User: An aspartate on a loop of the target sits where heavy-chain and light-chain loops meet. The target is the cytotoxic translational repressor of a bacterial toxin-antitoxin stability system, and the binder is an antibody Fv.

Target: MKWIIETTKKAGKQLNKLPESARLAYFTLAKEMELYGPYRTNWQHYGKLKNSDDCYHCHIVSGKPTYVVCWEIQDKKLKILEVYYVGTHENVPY

Starting design: VH: EVQLVESGGGLVQPGGSLRLSCAASGFNFDDSRMVWVRQAPGKGLEWVAFINWNNGRTYYADTMKGRFTISRDNSKNTLYLQMNSLRAEDTAVYYCTRLGMGTRILGVWGQGTLVTVSS VL: DIQMTQSPSSLSASVGDRVTITCSASSSVRRVYWYQQKPGKSPKPWIYRDNNLESGVPSRFSGSGSGTDFTLTISSLQPEDFATYYCQHSDSYPYTFGQGTKVEIK

Computed backbone of the complex, before any changes:
């Protein structure tokens, strides 16, 4: 069963502002999460965020700047996760 | 100041309908996930319904499914609960709450609005 | 749905007592949240994720547990702690609550 990938309003706006290479990398990550779930150990710097219930992150583009995606697993049974940050490493919410 | 204020409670006969409203202020309502929780007199807390930051995803407790509709109007910073086919067991104080991002605690609560279903 | 069962349903204790409230889930959950409610008032968030106290919550409160069994402990009960306490899980919708534990003055 596929995972439902949702975005916050803020993350949706951040997606629209990404340079093309970062946007394509994001959609690759999102498709992988849709098909195979939120545990993306194959992505650089993937990890669970400390002191969060089920928040995870990874780097989607390394460079100047580095781009990061943060997501929350909302419901493992219904297979719902929500992306709440897509942006530069400098402005991550953690 | 972060605030949630419920309204629209009152006395209604079984089978009747009522629409509850919750006015939000002091935070970005457009990015929030919202929950209705109820408490029957002298009883515990019961999860009623959830809505994401828009009207695209909702979830209802089984006992309310098909009878209650959660919705929101982000232009008015307002959350709604439409209650139809009301029963005596729906008598409760209804609370509007905000579900946290990253931490799934119900961090902000309104004062509640009383719904009484009786003949 | 995951059911949350609190024990005891009520207790009487004196100021200074150590109080323990338990919360059992019908299936394994990763963590629980605790709320305090005083009569006529809305619930207040109290403890989130294991043992993280909300702002303004005294250090005499703590949470622990894993799997299906969780506890809230008050190390030295104070007059302002007399209230009803609810646990809640957040593993899957609906995020159900325990029935509550009323802490009363002896």

How should I read the trials?

Reply: Every structure and change in binding here is a model's prediction, and none is an observation. Each trial is compared with the incumbent, the best design so far. Numbering is sequential along each chain, so that aspartate is the target's Asp53.

User: What does heavy-chain R57N do?

Reply: It is predicted to bind far worse. In CDR-H2, Arg57 forms a salt bridge with the target's Glu6, hydrogen-bonds to Gln74 and lies against Ile80. Asparagine is shorter and neutral, which may matter here, but the mutant has no reliable pose to inspect.

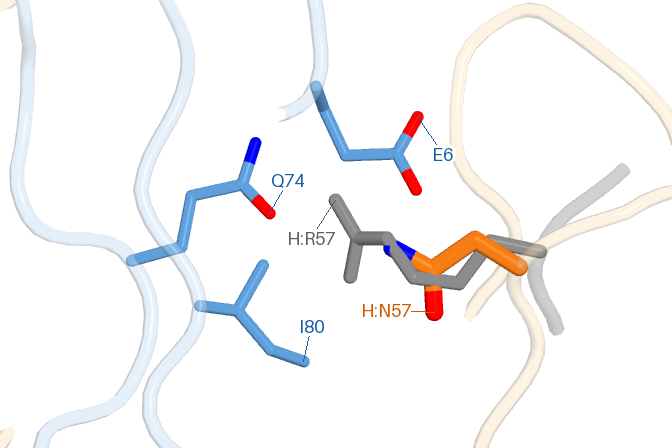
Heavy-chain R57N, old side chain gray and new orange, with target Glu6, Gln74 and Ile80 in blue. Throughout, dashed lines are the polar contacts of just the one model drawn; a bond that most other predictions lack is treated as absent in the text.

User: And heavy-chain D30L+R104S?

Reply: The pair underperforms badly in silico. Asp30 in CDR-H1 pairs with the target's Lys9, and Arg104 in CDR-H3 with its Asp54 and Glu72. Both charges disappear and the complex cannot be placed with confidence, so the blame cannot be divided.

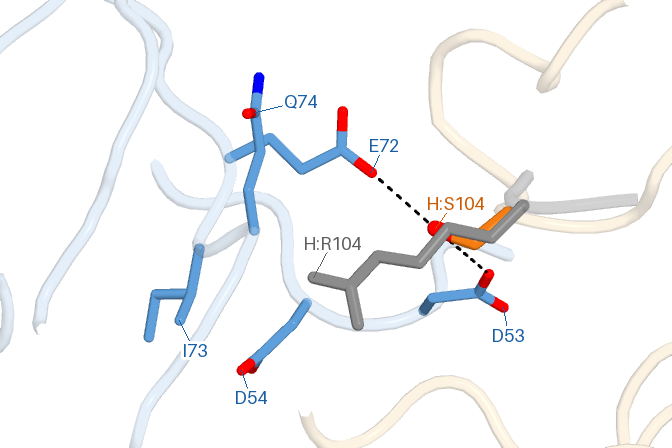
Heavy-chain R104S with target Asp53, Asp54 and Glu72.

User: What about heavy-chain R104Y?

Reply: Predicted binding is reduced. Besides its salt bridges, Arg104 hydrogen-bonds to the backbone of the target's Ile73. The tyrosine's pose is uncertain, but a neutral ring probably suits this acidic patch less well.

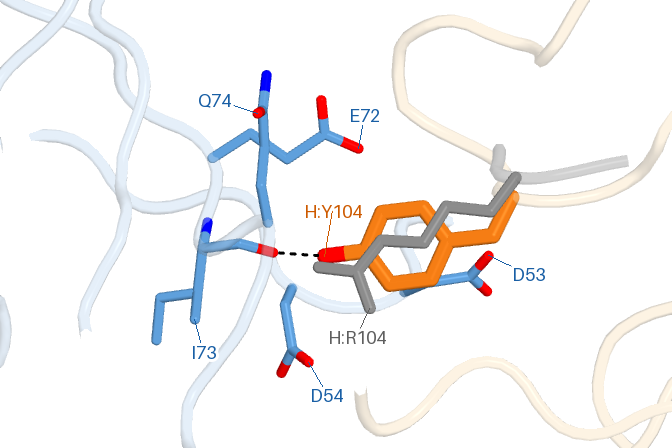
Heavy-chain R104Y with target Asp54, Glu72 and Ile73.

User: How does light-chain R30S fare?

Reply: It is superior by the score and becomes the incumbent. Arg30 in CDR-L1 bridges to the target's Asp54 but also presses against Lys76, another positive charge. Serine only grazes that lysine, so relief from repulsion plausibly outweighs the lost bridge.

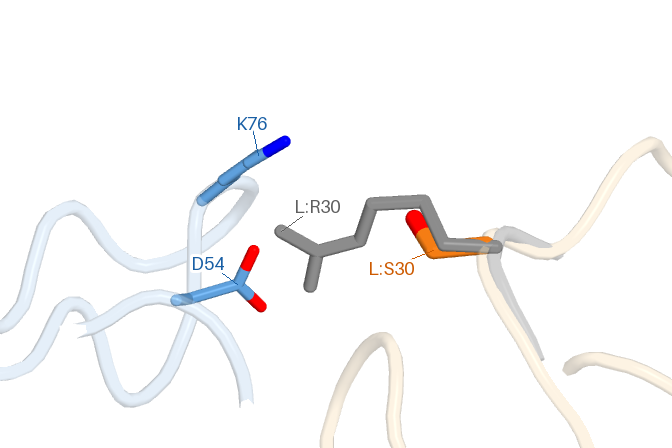
Light-chain R30S with target Asp54 and Lys76.

User: What comes of heavy-chain D31W+G102K+R104H?

Reply: This combination is predicted to bind worse. His104 hydrogen-bonds to the target's Glu72 but lacks arginine's salt bridges. Trp31 trades a hydrogen bond to the target's Lys9 backbone for packing on Lys10, and Lys102 reaches the target's Tyr94 backbone. Heavy-chain Asp30 also loses its salt bridge. No single culprit is isolated.

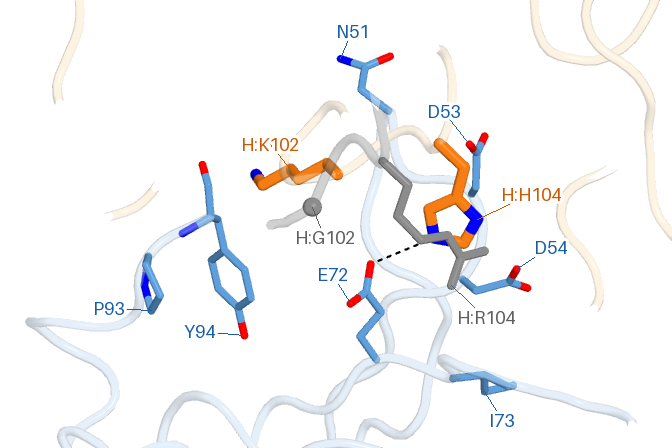
Heavy-chain R104H+G102K with target Asp53, Asp54, Glu72 and Tyr94.

User: And light-chain S92M+Y93G, in CDR-L3?

Reply: That is inferior by the score. Met92 packs against the target's Lys77, which serine only brushes, but Gly93 gives up tyrosine's packing and backbone hydrogen bond with the target's Asp75. Losing the ring may be the cost, though the mutations are not separated.

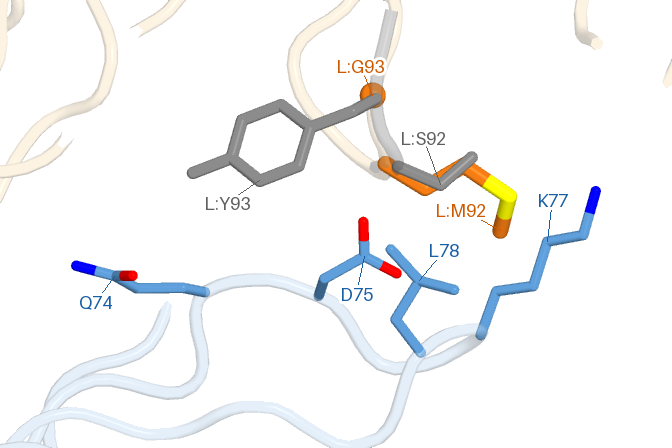
Light-chain Y93G+S92M with target Asp75 and Lys77.

User: What does heavy-chain R104Y do now that light-chain Ser30 is present?

Reply: Again it underperforms in silico. This time there is a pose: tyrosine lies against the target's Asp53, Asp54 and Glu72, and hydrogen-bonds to Asp54 and the Ile73 backbone. The salt bridges are gone, suggesting that filling the space does not replace the charge.

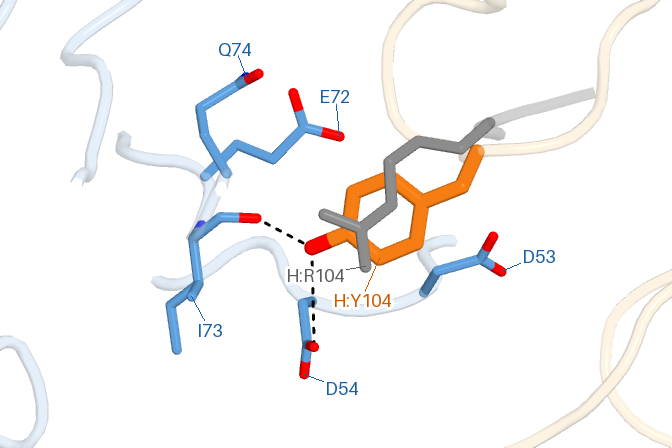
Heavy-chain R104Y with target Asp53, Asp54, Glu72 and Ile73.

User: What about light-chain R49S?

Reply: Predicted binding is essentially unchanged, so the incumbent stays. Arg49 in CDR-L2 covers the target's Asn51, Ser52 and Asp53, forming a salt bridge with the aspartate. Serine makes a hydrogen bond to that aspartate instead, so this charge looks dispensable.

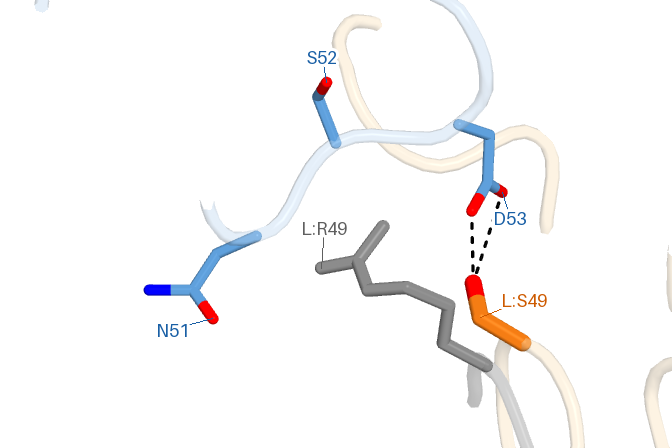
Light-chain R49S with target Asn51, Ser52 and Asp53.

User: Take heavy-chain R57P+G102S with light-chain Y95G.

Reply: Together they are predicted to bind worse. Pro57 touches the target's Glu6 without a salt bridge, and Gly95 loses tyrosine's hydrogen bond to the target's Gln74 backbone. Ser102 keeps the backbone link to the target's Asp53 and adds packing on Ser52. The lost polar contacts may together outweigh that gain.

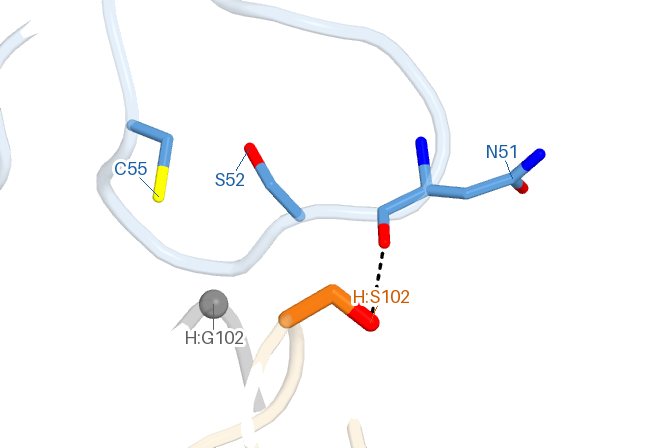
Heavy-chain G102S with target Asn51, Ser52 and Cys55.

User: And heavy-chain W53N?

Reply: The score is about level. Trp53 in CDR-H2 rests on the target's Thr8 and Lys9 and hydrogen-bonds to the Thr7 backbone, whereas asparagine just skims Thr8 and Glu82. The contacts do not explain why this costs so little. Tryptophan stays.

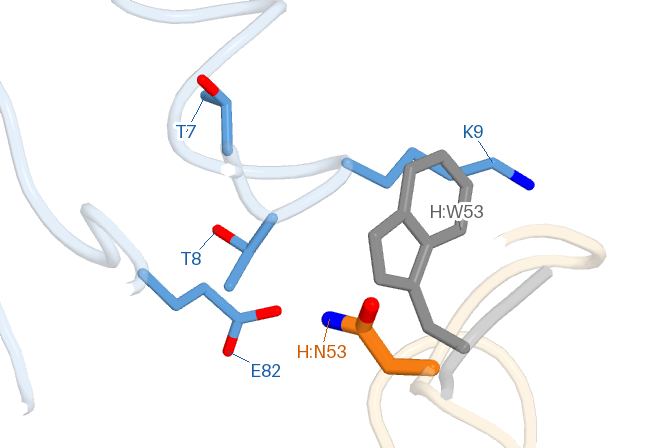
Heavy-chain W53N with target Thr7, Thr8, Lys9 and Glu82.

User: What happens with light-chain Y93F?

Reply: It outperforms the incumbent in silico and replaces it. Phenylalanine keeps the packing and backbone hydrogen bond with the target's Asp75 and also settles against Gln74. Heavy-chain Arg33 gains a salt bridge to the target's Glu82. The ring, it seems, is useful without its hydroxyl.

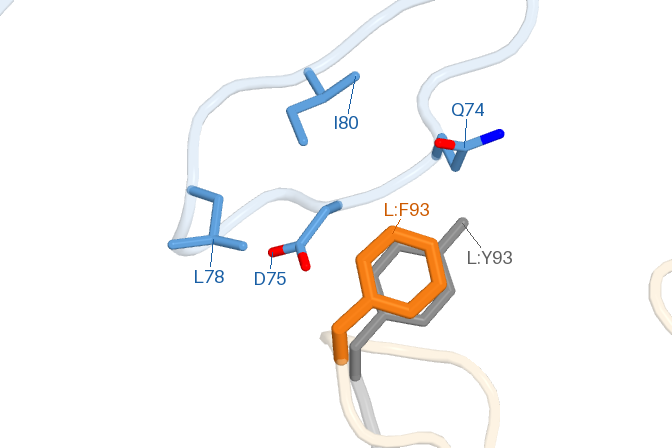
Light-chain Y93F with target Gln74 and Asp75.

User: How about heavy-chain R57D?

Reply: Predicted binding is reduced. The salt bridge with the target's Glu6 gives way to neighbouring negative charges, a likely source of repulsion. The contacts with the target's Gln74 and Ile80 go too.

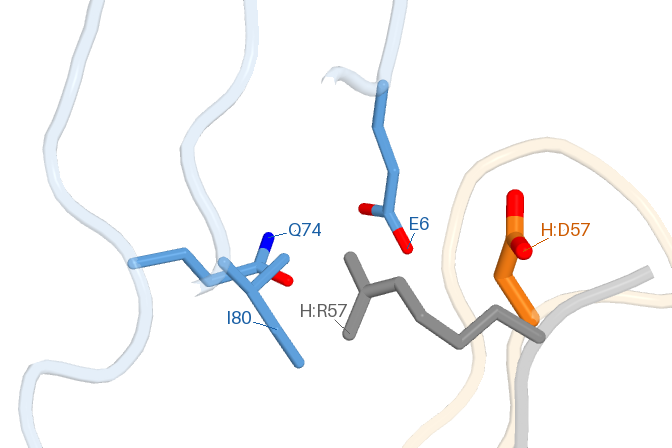
Heavy-chain R57D with target Glu6, Gln74 and Ile80.

User: And heavy-chain R57N+T103G+R104K?

Reply: The trio is inferior by the score. Asn57 hydrogen-bonds to the target's Glu6 in place of the salt bridge. Lys104 still reaches the target's Glu72 and Ile73 backbone, but without arginine's salt bridges. Position 103 has only glancing contact before and after, though glycine could loosen CDR-H3. Their separate effects are unknown.

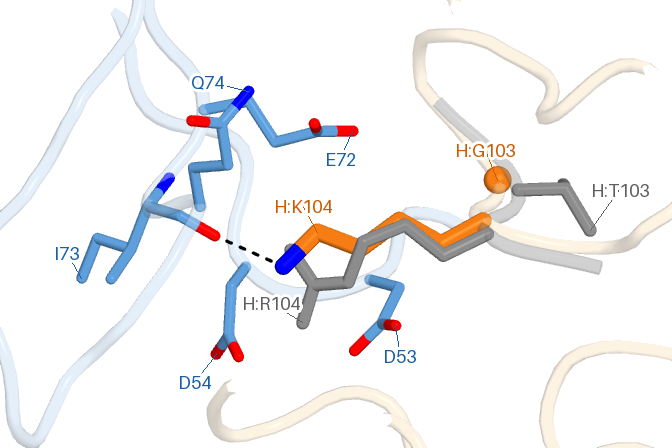
Heavy-chain R104K+T103G with target Asp54, Glu72 and Ile73.

User: What of light-chain R31T+F93W+Y95D?

Reply: It is predicted to bind much worse, and no dependable pose emerges. Arg31 pairs with the target's Asp53 and Asp54, while Phe93 and Tyr95 hold its Gln74 and Asp75. Removing a positive charge and adding a negative one near these acids may hurt, as may the bulkier ring.

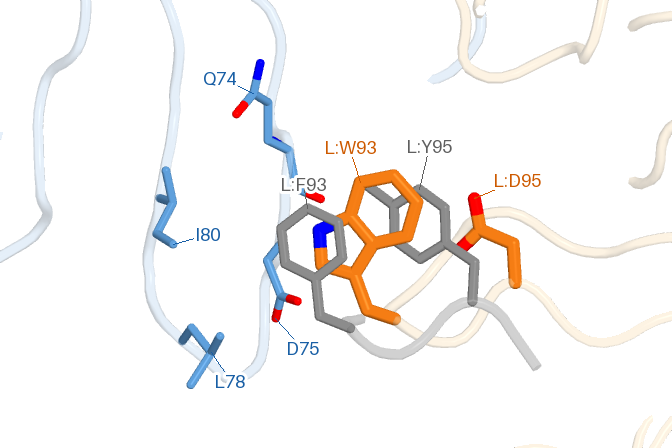
Light-chain F93W+Y95D with target Gln74 and Asp75.

User: What does heavy-chain N28T+R104K give?

Reply: Predicted binding is improved, and both mutations carry forward. Position 28 in CDR-H1 has no lasting target contact either way. Lys104 gives up arginine's salt bridges but keeps contact with the target's Glu72 and Ile73 backbone, and heavy-chain Gly102 gains a backbone hydrogen bond to that glutamate. Lysine may preserve a helpful charge, but the contacts do not clearly explain the gain, and neither mutation is isolated.

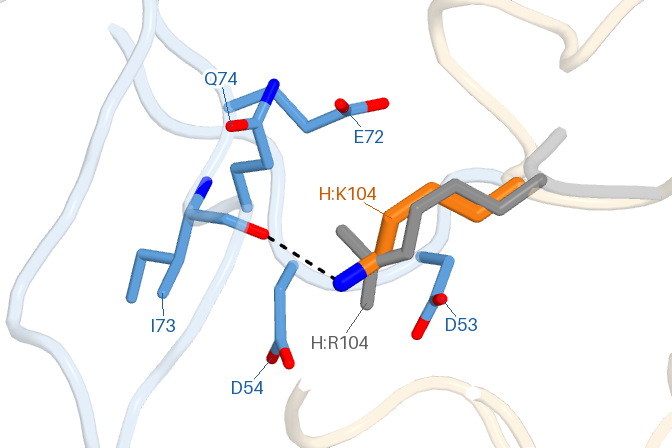
Heavy-chain R104K with target Asp53, Asp54, Glu72 and Ile73.

User: And heavy-chain R57N+M101Q with light-chain R49L?

Reply: This set is superior by the score and becomes the incumbent. Leu49 spreads over the target's Asn51, Ser52 and Asp53, where arginine by now offers just a hydrogen bond to Asn51. Gln101 keeps methionine's packing on the target's Tyr84 but leaves Glu72 and Glu82. Asn57 rests on the target's Glu6 without a salt bridge and hydrogen-bonds to Gln74. The credit is shared, and since R57N alone fares so poorly in the starting design, its effect probably depends on context.

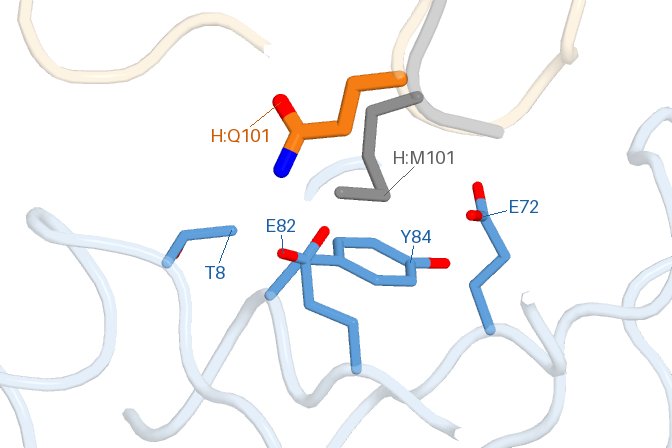
Heavy-chain M101Q with target Glu72, Glu82 and Tyr84.

User: Which design is best overall?

Reply: That one, which is predicted to bind far better than the start, with a confidently modelled interface. It carries heavy-chain N28T+R57N+M101Q+R104K and light-chain R30S+R49L+Y93F.

Final design: VH: EVQLVESGGGLVQPGGSLRLSCAASGFTFDDSRMVWVRQAPGKGLEWVAFINWNNGNTYYADTMKGRFTISRDNSKNTLYLQMNSLRAEDTAVYYCTRLGQGTKILGVWGQGTLVTVSS VL: DIQMTQSPSSLSASVGDRVTITCSASSSVSRVYWYQQKPGKSPKPWIYLDNNLESGVPSRFSGSGSGTDFTLTISSLQPEDFATYYCQHSDSFPYTFGQGTKVEIK

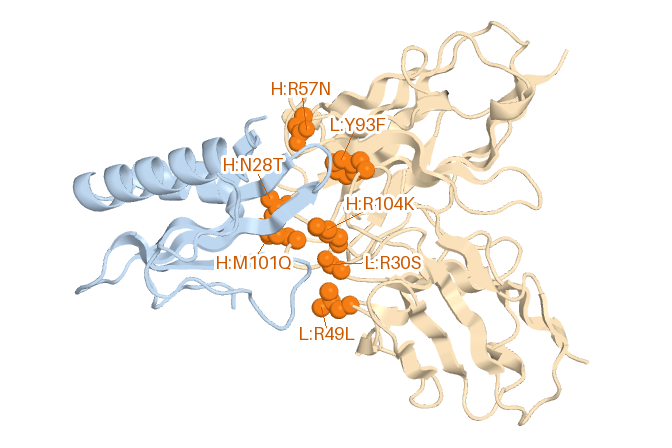
The whole final complex, target pale blue and binder pale orange, with side chains that differ from the start as orange spheres.

User: So what does this target want from a binder?

Reply: The predictions favor a long, positive side chain at heavy-chain 104, facing the target's acidic Asp53, Asp54 and Glu72. In the final model, lysine there forms a salt bridge with Asp53. That aspartate is also held by the heavy-chain Gly102 backbone and light-chain Arg31, Tyr33 and Ser90. Heavy-chain Arg33 pairs with the target's Glu72 and Glu82, and heavy-chain Asp30 with its Lys9, though most of these supporting residues are not tested singly.

Near the target's Lys76, the predictions favor a small, neutral residue at light-chain 30. Along its Gln74 and Asp75, they favor phenylalanine at light-chain 93, with Tyr95 retained. Light-chain 49 and heavy-chain 53 look tolerant, and heavy-chain 57 takes arginine or, in some settings, asparagine.

They disfavor like charges facing each other, as with light-chain Arg30 by the target's Lys76 or heavy-chain Asp57 by its Glu6. Designs that strip the CDR-L3 rings or remove the positive charge at heavy-chain 104 are also consistently predicted to bind worse.